Researcher: The target is ribosome-binding factor A from a Saprospiraceae bacterium.

Its sequence is: MESIRQKQVAELIRRQFSMVLTAEGQYIYGNEGLVTVTDVKMSPDLGLAKIYLSVFNFLNKQEIILLMEGSSSKLKQALYSKIGKQLRIMPDLRYYLDDSLDEAQKMDQLFKKLHDEKQFGEE

The starting minibinder is: SRRMRRQLLRLARYFLRLARRAKRRGSKYLFKLYFKIFKNFFRHWKDVLEYDGGDMGEDEEDIYDEIQDYPIEEFEELYRALQ

The predicted pose of the binder on its target:
């Protein structure tokens, strides 16, 4: 069960890391796709932030995680510059894929295939 | 950027349409999935818009108006009830 402080810090990081990606993400993974922050979860001691990312329009989603990990020191520094005064310690960052978009794409493709074969006019 | 905002808002609208379709068909699972994705893209669009100074382009205004015609509060209540 998350504490009030864990939830507060998670929302602060979610919003500010989203701004970091808006400003700097293109230099990590280019301009062709989108990377969004869907959730942040803090460890109880606030030493670790688990950052969940949804990625869209990339051929290799795991490569995006590797690119984020390779840039993590730079991303941590950029985040620190925005929120460092609001935290007692700056957490380590860990990156995870959120697979909700992949699941939705699978369901949408199946629905479109059945719809097209039966020629129903729903969308 | 304005390009990013347009893409985010178009994706938000797309998944909102899918959520409405799933709701009408009675698929609770698909409604939850699609509406969650809508909320993520719409929130991210808001974040980028704020970063860029808060002014929508005309093409964004059209899509935003369409989104606002949906009963979003009713969908949110349903989403919470399905958790």
């Amino acid at each position: 069960m998350e504490s009030i402080r864990q939830k507060q810090v998670a929302e602060l990081i979610r919003r500010q890391f989203s701004m970091v990606l808006t400003a700097e993400g293109q230099y990590i993974y280019g301009n062709e796709g989108l990377v969004t922050v869907t959730d942040v979860k803090m460890s109880p001691d606030l030493g670790l932030a688990k950052i969940y990312l949804s990625v869209f329009n990339f051929l290799n989603k795991q490569e995006i995680i590797l690119l984020m990990e390779g840039s993590s020191s730079k991303l941590k520094q950029a985040l620190y510059s925005k929120i460092g005064k609001q935290l007692r310690i700056m957490p380590d960052l860990r990156y995870y894929l959120d697979d909700s978009l992949d699941e939705a794409q699978k369901m949408d493709q199946l629905f479109k295939k059945l719809h097209d074969e039966k020629q129903f006019g729903e969308e | 950027s304005r390009r990013m905002r347009r893409q985010l808002l178009r994706l938000a609208r797309y998944f909102l349409r899918l959520a409405r379709r799933a709701k009408r068909r009675g698929s609770k699972y698909l409604f939850k999935l699609y509406f969650k994705i809508f909320k993520n893209f719409f929130r991210h669009w808001k974040d980028v818009l704020e970063y860029d100074g808060g002014d929508m382009g005309e093409d964004e205004e059209d899509i935003y108006d369409e989104i606002q015609d949906y009963p979003i509060e009713e969908f949110e209540e349903l989403y919470r009830a399905l958790q």

Modeller: All the structures and effects here come from computational predictions of the interface, not from measurements.

Researcher: The first round is Y14L, on the binder's first helix, where Tyr14 hydrogen-bonds to the target's Asp108. What happens?

Modeller: The replacement is predicted to be neutral, so the starting design remains the template. Leucine makes no steady contact with the target, which suggests that the hydrogen bond contributes little.

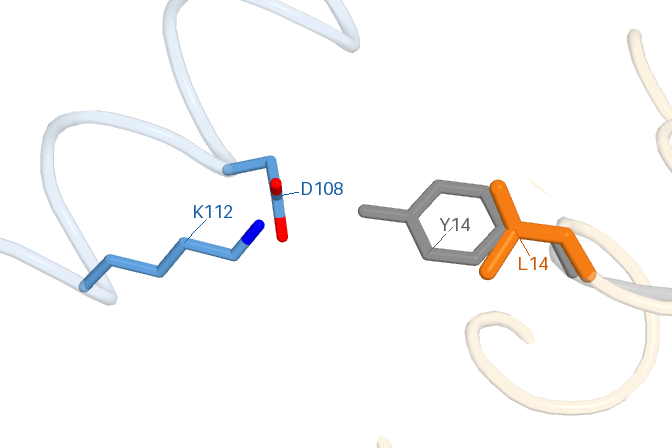
Y14L near the target's Asp108 and Lys112, with the old side chain in gray, the new one in orange and target residues in blue. Only one of the repeated predictions is pictured each time, with dashes for its possible hydrogen bonds; the text goes by what most predictions agree on, which may be fewer bonds.

Researcher: What about R25L? The binder's Arg25, also on the first helix, has no lasting contact with the target.

Modeller: Predicted affinity is essentially unchanged, and Arg25 stays. The leucine does rest against the target's Phe111, but this nonpolar contact apparently adds too little to matter.

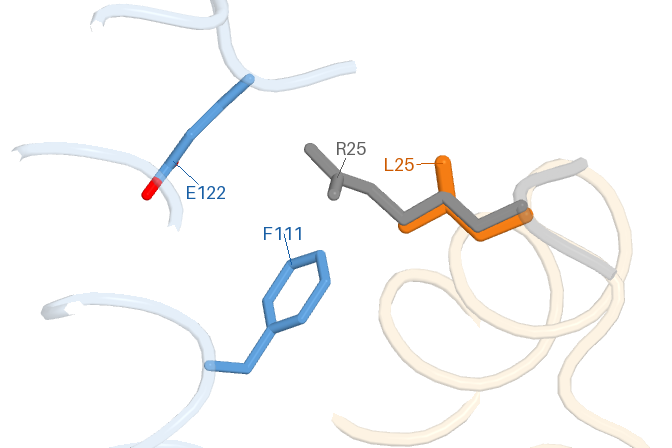
R25L with the target's Phe111 and Glu122.

Researcher: On the same helix, Leu18 only grazes the target's Asp108. How does L18K fare?

Modeller: Predicted affinity increases, and L18K enters the template. Lys18 forms a salt bridge with Asp108, and the binder's Lys36 gains one with the target's Asp98. A positive side chain probably suits this acidic neighbour better than a hydrocarbon does.

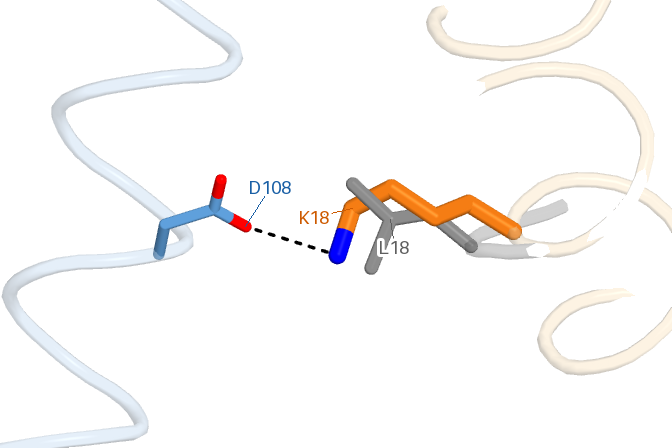
L18K beside the target's Asp108.

Researcher: On the binder's second helix, Tyr34 lies against the target's Ala104. What does Y34A do?

Modeller: It is predicted to be strongly deleterious, so Tyr34 is kept. The variant cannot be placed on the target with confidence, leaving its contacts unknown. The large ring may fill space between the two proteins, or support the binder's own fold, in a way that a methyl group cannot.

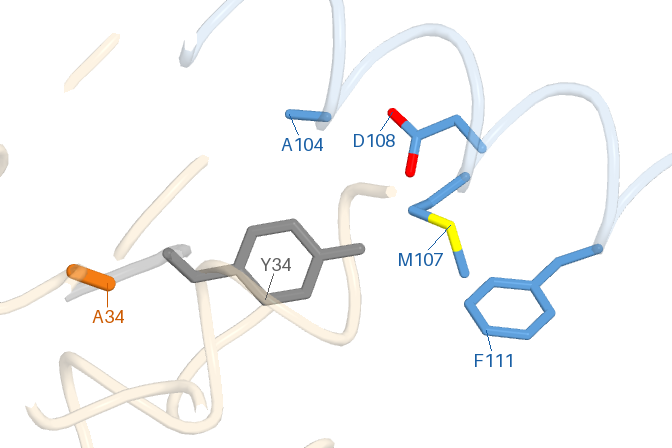
Y34A laid onto the earlier design's pose, with the target's Ala104, Met107, Asp108 and Phe111.

Researcher: Gln7, on the first helix, touches Leu34 in a target strand. What comes of Q7Y?

Modeller: Predicted affinity decreases, and the template keeps glutamine. Tyrosine still touches the target's Leu34 and also reaches its Phe56, so the contacts alone don't explain the decline.

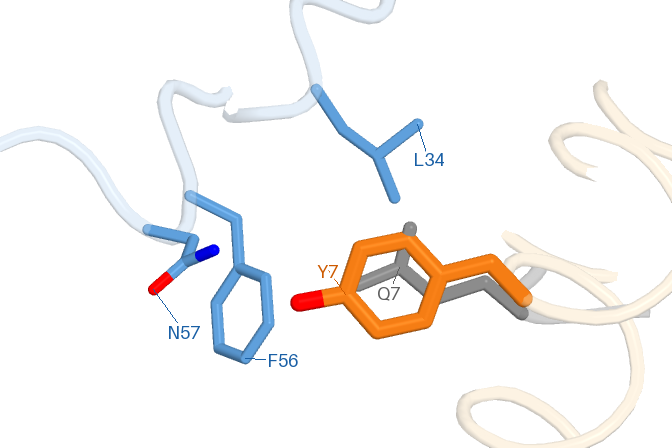
Q7Y with the target's Leu34, Phe56 and Asn57.

Researcher: The binder's Tyr51, on the second helix, covers Thr22 and Ala23 of a target helix. And Y51K?

Modeller: That replacement is predicted to be deleterious and is dropped. Lysine lies against the target's Met19 instead, while the binder's Asp47 and Glu50 lose their packing with the target's Ser18 and Met19, respectively. A broad ring likely covers this uncharged patch better than a flexible, charged chain.

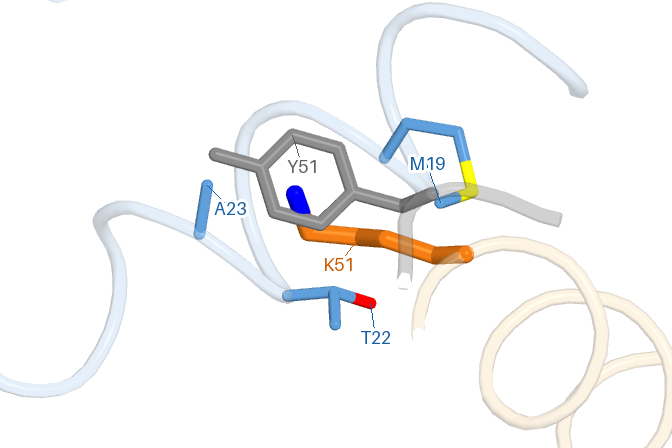
Y51K with the target's Met19, Thr22 and Ala23.

Researcher: Phe41, midway along the second helix, contacts the target's Thr36 and Leu101. What is the effect of F41L?

Modeller: Predicted affinity decreases, so Phe41 remains. Leucine trades those partners for the target's Phe56, which the binder's Phe15 now touches too. The binder also loses the Lys36 salt bridge and packing by Leu30 and His44. Perhaps a branched side chain fits this space less well than a flat ring, shifting the surrounding interface.

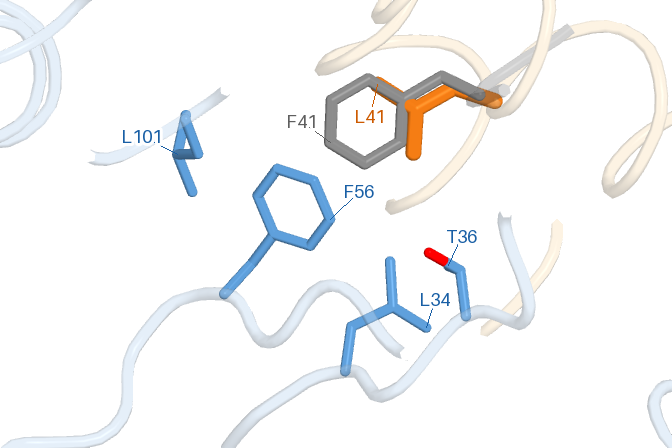
F41L among the target's Leu34, Thr36, Phe56 and Leu101.

Researcher: The binder's Lys36, in the second helix, has a salt bridge to the target's Asp98 and a hydrogen bond to its Ser100. What about K36P?

Modeller: The prediction is deleterious, and lysine stays. Proline holds neither partner, though the binder's Tyr34 picks up a hydrogen bond to the target's Asp108. Proline also lacks the backbone NH that a helix relies on, so lost contacts and a disturbed helix could both contribute.

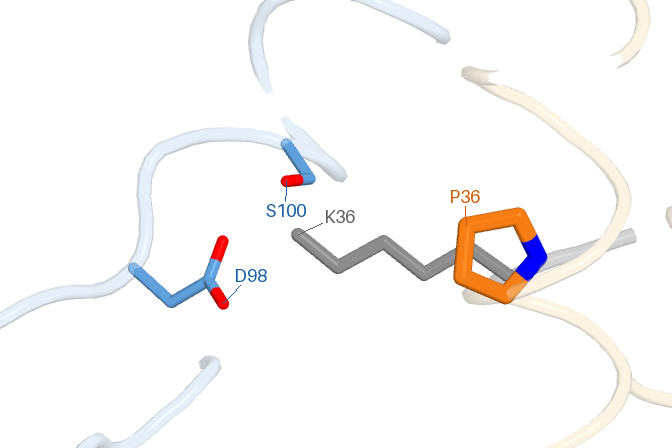
K36P with the target's Asp98 and Ser100.

Researcher: A turn further along, Asn40 sits against Thr38 on a target strand. How does N40H do?

Modeller: Predicted affinity decreases, and the template is unchanged. Histidine keeps the Thr38 contact and both packs against and hydrogen-bonds to the target's Thr36. Elsewhere, the binder's Met4 and Tyr34 gain contacts, but Lys36 loses its salt bridge and Asp47 and Glu50 lose packing. Those losses may outweigh the gains.

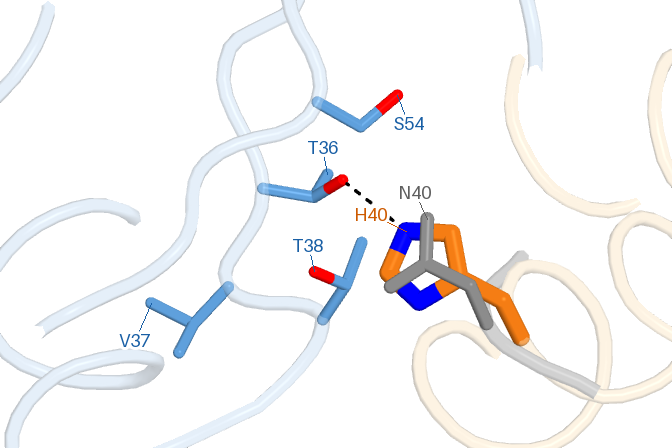
N40H with the target's Thr36, Val37, Thr38 and Ser54.

Researcher: In the current template, the binder's Tyr14 only brushes the target's Asp108. What does Y14F give?

Modeller: It is predicted to be neutral and isn't carried forward. Phenylalanine has no steady target contact, while the binder's Tyr34 gains a hydrogen bond to Asp108. Together with Y14L, this suggests that neither the hydroxyl nor the ring matters much here.

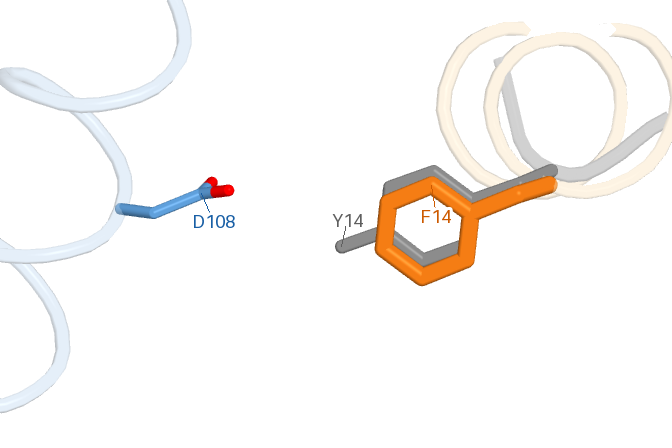
Y14F near the target's Asp108.

Researcher: Arg43, on the second helix, hydrogen-bonds to the backbone of the target's Thr38 and lies against the target's Arg14, with their positive charges close. What happens with R43L?

Modeller: Predicted affinity increases greatly, and the template takes on R43L. Leucine makes only light contact with Arg14, and the binder's His44 exchanges packing on the target's Ser18 for a hydrogen bond to its Thr36. Relief of charge repulsion is probably part of the gain, which comes despite the lost backbone bond.

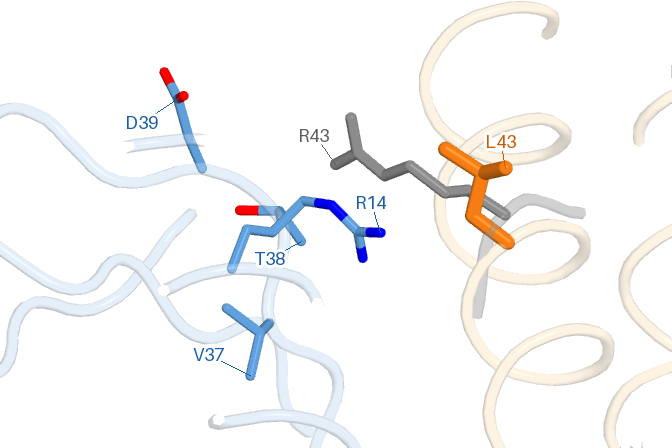
R43L with the target's Arg14, Val37, Thr38 and Asp39.

Researcher: The binder's Phe41 now rests on the target's Leu101. How about F41H?

Modeller: Predicted affinity holds about level, so phenylalanine stays. Histidine contacts the target's Leu101 and Thr36, and the binder's Phe15 reaches the target's Ala104. Since histidine is tolerated where leucine is not, a flat ring may matter more here than hydrophobicity alone.

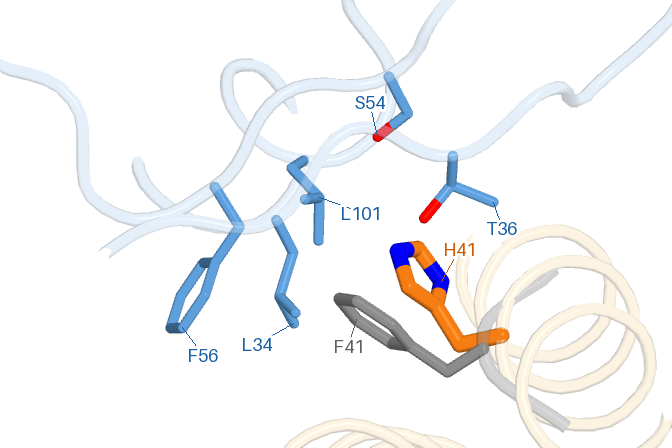
F41H among the target's Leu34, Thr36, Ser54, Phe56 and Leu101.

Researcher: The binder's Leu43 just skims the target's Arg14. What does L43Q do?

Modeller: This one is predicted to be deleterious, and Leu43 is retained. Glutamine packs against Arg14, the binder's Asn40 and Phe41 gain contacts with the target's Thr36, and His44 moves its hydrogen bond from Thr36 to the target's Ser18. Glutamine is uncharged too, so avoiding repulsion seems to be only part of leucine's advantage. Its nonpolar character or its preference for helices may also help.

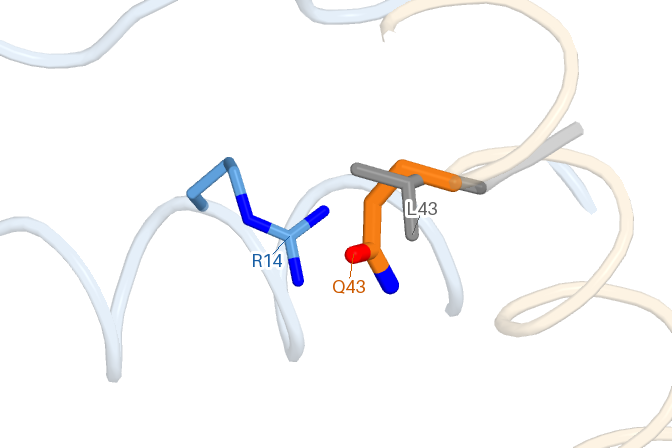
L43Q beside the target's Arg14.

Researcher: The binder's Asn40 still lies against the target's Thr38. What is the outcome of N40Y?

Modeller: It is predicted to be beneficial and joins L18K and R43L in the template. Tyrosine spreads across the target's Thr36, Thr38 and Ser54 and hydrogen-bonds to Ser54. A long ring with a polar tip seems to suit these small, hydroxyl-bearing strand residues. The shorter histidine makes no contact with Ser54.

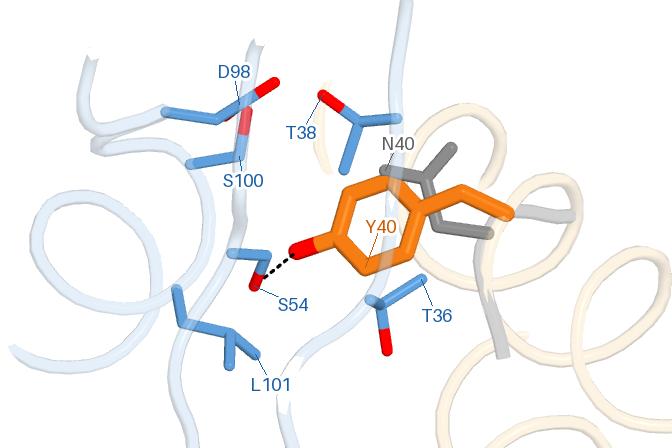
N40Y with the target's Thr36, Thr38, Ser54, Asp98, Ser100 and Leu101.

Researcher: Asp47, on the second helix, forms a salt bridge with the target's Arg14, and both touches and hydrogen-bonds to its Ser18. And D47T?

Modeller: There is little change in predicted affinity, and Asp47 stays. Threonine gives up the polar bonds and packs against the target's Ser18 and Met19. The binder's Glu50 loses its salt bridge to the target's Arg15, and Tyr29 and Leu43 lose packing, while the binder's Tyr14 and Phe15 gain contacts. The changes may roughly cancel.

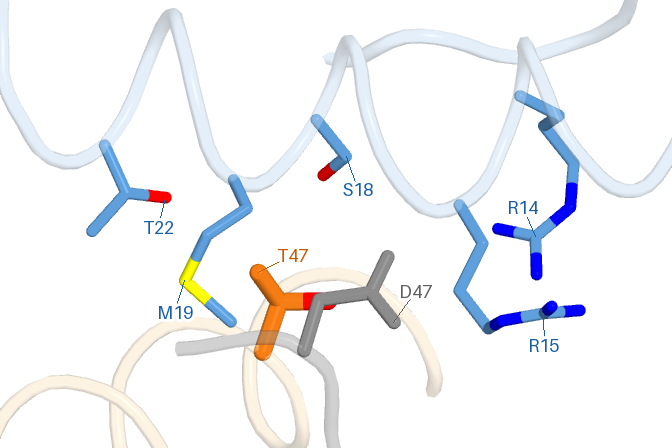
D47T with the target's Arg14, Arg15, Ser18, Met19 and Thr22.

Researcher: Near the start of the first helix, Met4 leans on the target's Leu34. What about M4L?

Modeller: Predicted affinity decreases, so methionine is kept. The new leucine hardly reaches the target's Leu34, and the binder's Gln7 loses its contact there, although Phe41 gains one. Methionine's longer, flexible chain probably spans the gap better.

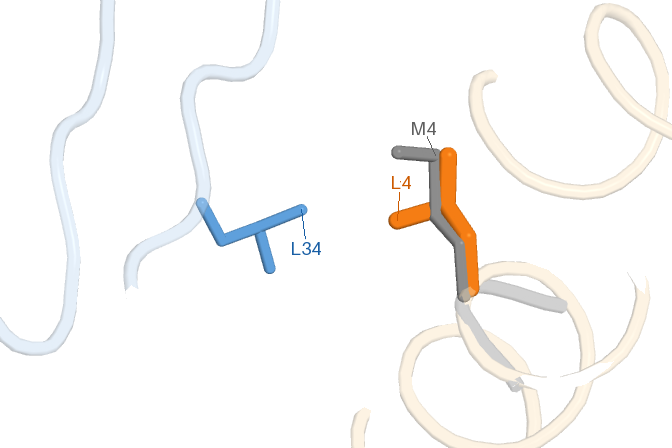
M4L beside the target's Leu34.

Researcher: The binder's Tyr40 covers the target's Thr36, Thr38 and Ser54, with a hydrogen bond to Ser54. How does Y40L fare?

Modeller: Predicted affinity decreases sharply, and Tyr40 stays. Leucine touches only Thr38. It likely lacks both the reach and the polar tip for this surface, though the replacement doesn't separate the two.

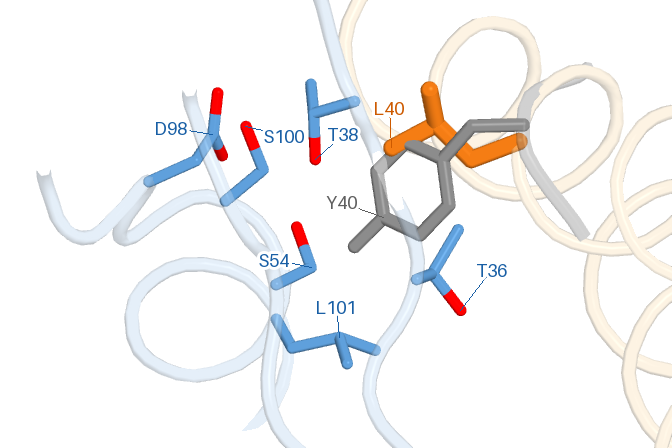
Y40L with the target's Thr36, Thr38, Ser54, Asp98, Ser100 and Leu101.

Researcher: Which design is best overall?

Modeller: The one carrying L18K, R43L and N40Y. Its predicted affinity is far higher than the starting design's, and its interface is modelled with confidence.

Its sequence is: SRRMRRQLLRLARYFLRKARRAKRRGSKYLFKLYFKIFKYFFLHWKDVLEYDGGDMGEDEEDIYDEIQDYPIEEFEELYRALQ

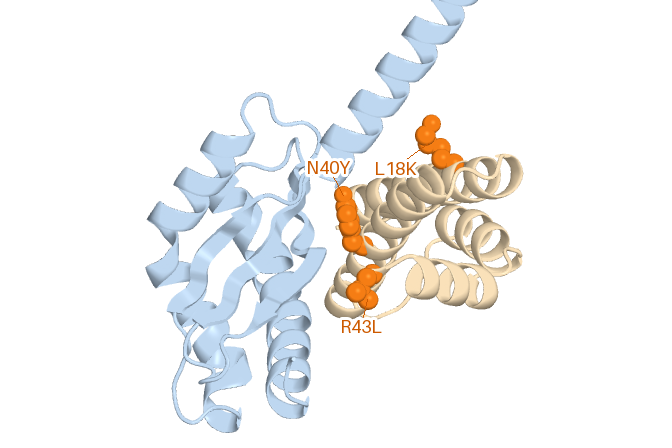
The final complex, with the target in pale blue, the binder in pale orange and the side chains that differ from the start as orange spheres.

Researcher: What does this target want from a binder?

Modeller: The predictions favor a second helix rich in rings. That means Tyr34 against the target's Ala104, Tyr40 reaching across the strands to the target's Ser54, phenylalanine or histidine at position 41 against the target's Leu101, and Tyr51 over the target's Met19, Thr22 and Ala23. On the first helix, they favor keeping Met4 and Gln7 beside the target's Leu34.

They also favor binder lysines at positions 18 and 36, facing the target's Asp108 and Asp98, and a nonpolar leucine at position 43, beside the target's Arg14. Binder positions 14, 25 and 47 tolerate the replacements tried.

In the binder, the predictions argue against arginine or glutamine at 43, proline at 36, histidine at 40, tyrosine at 7 and leucine at 4, and against giving up the rings at 34, 40, 41 and 51. Extra contacts alone do not reliably raise predicted affinity.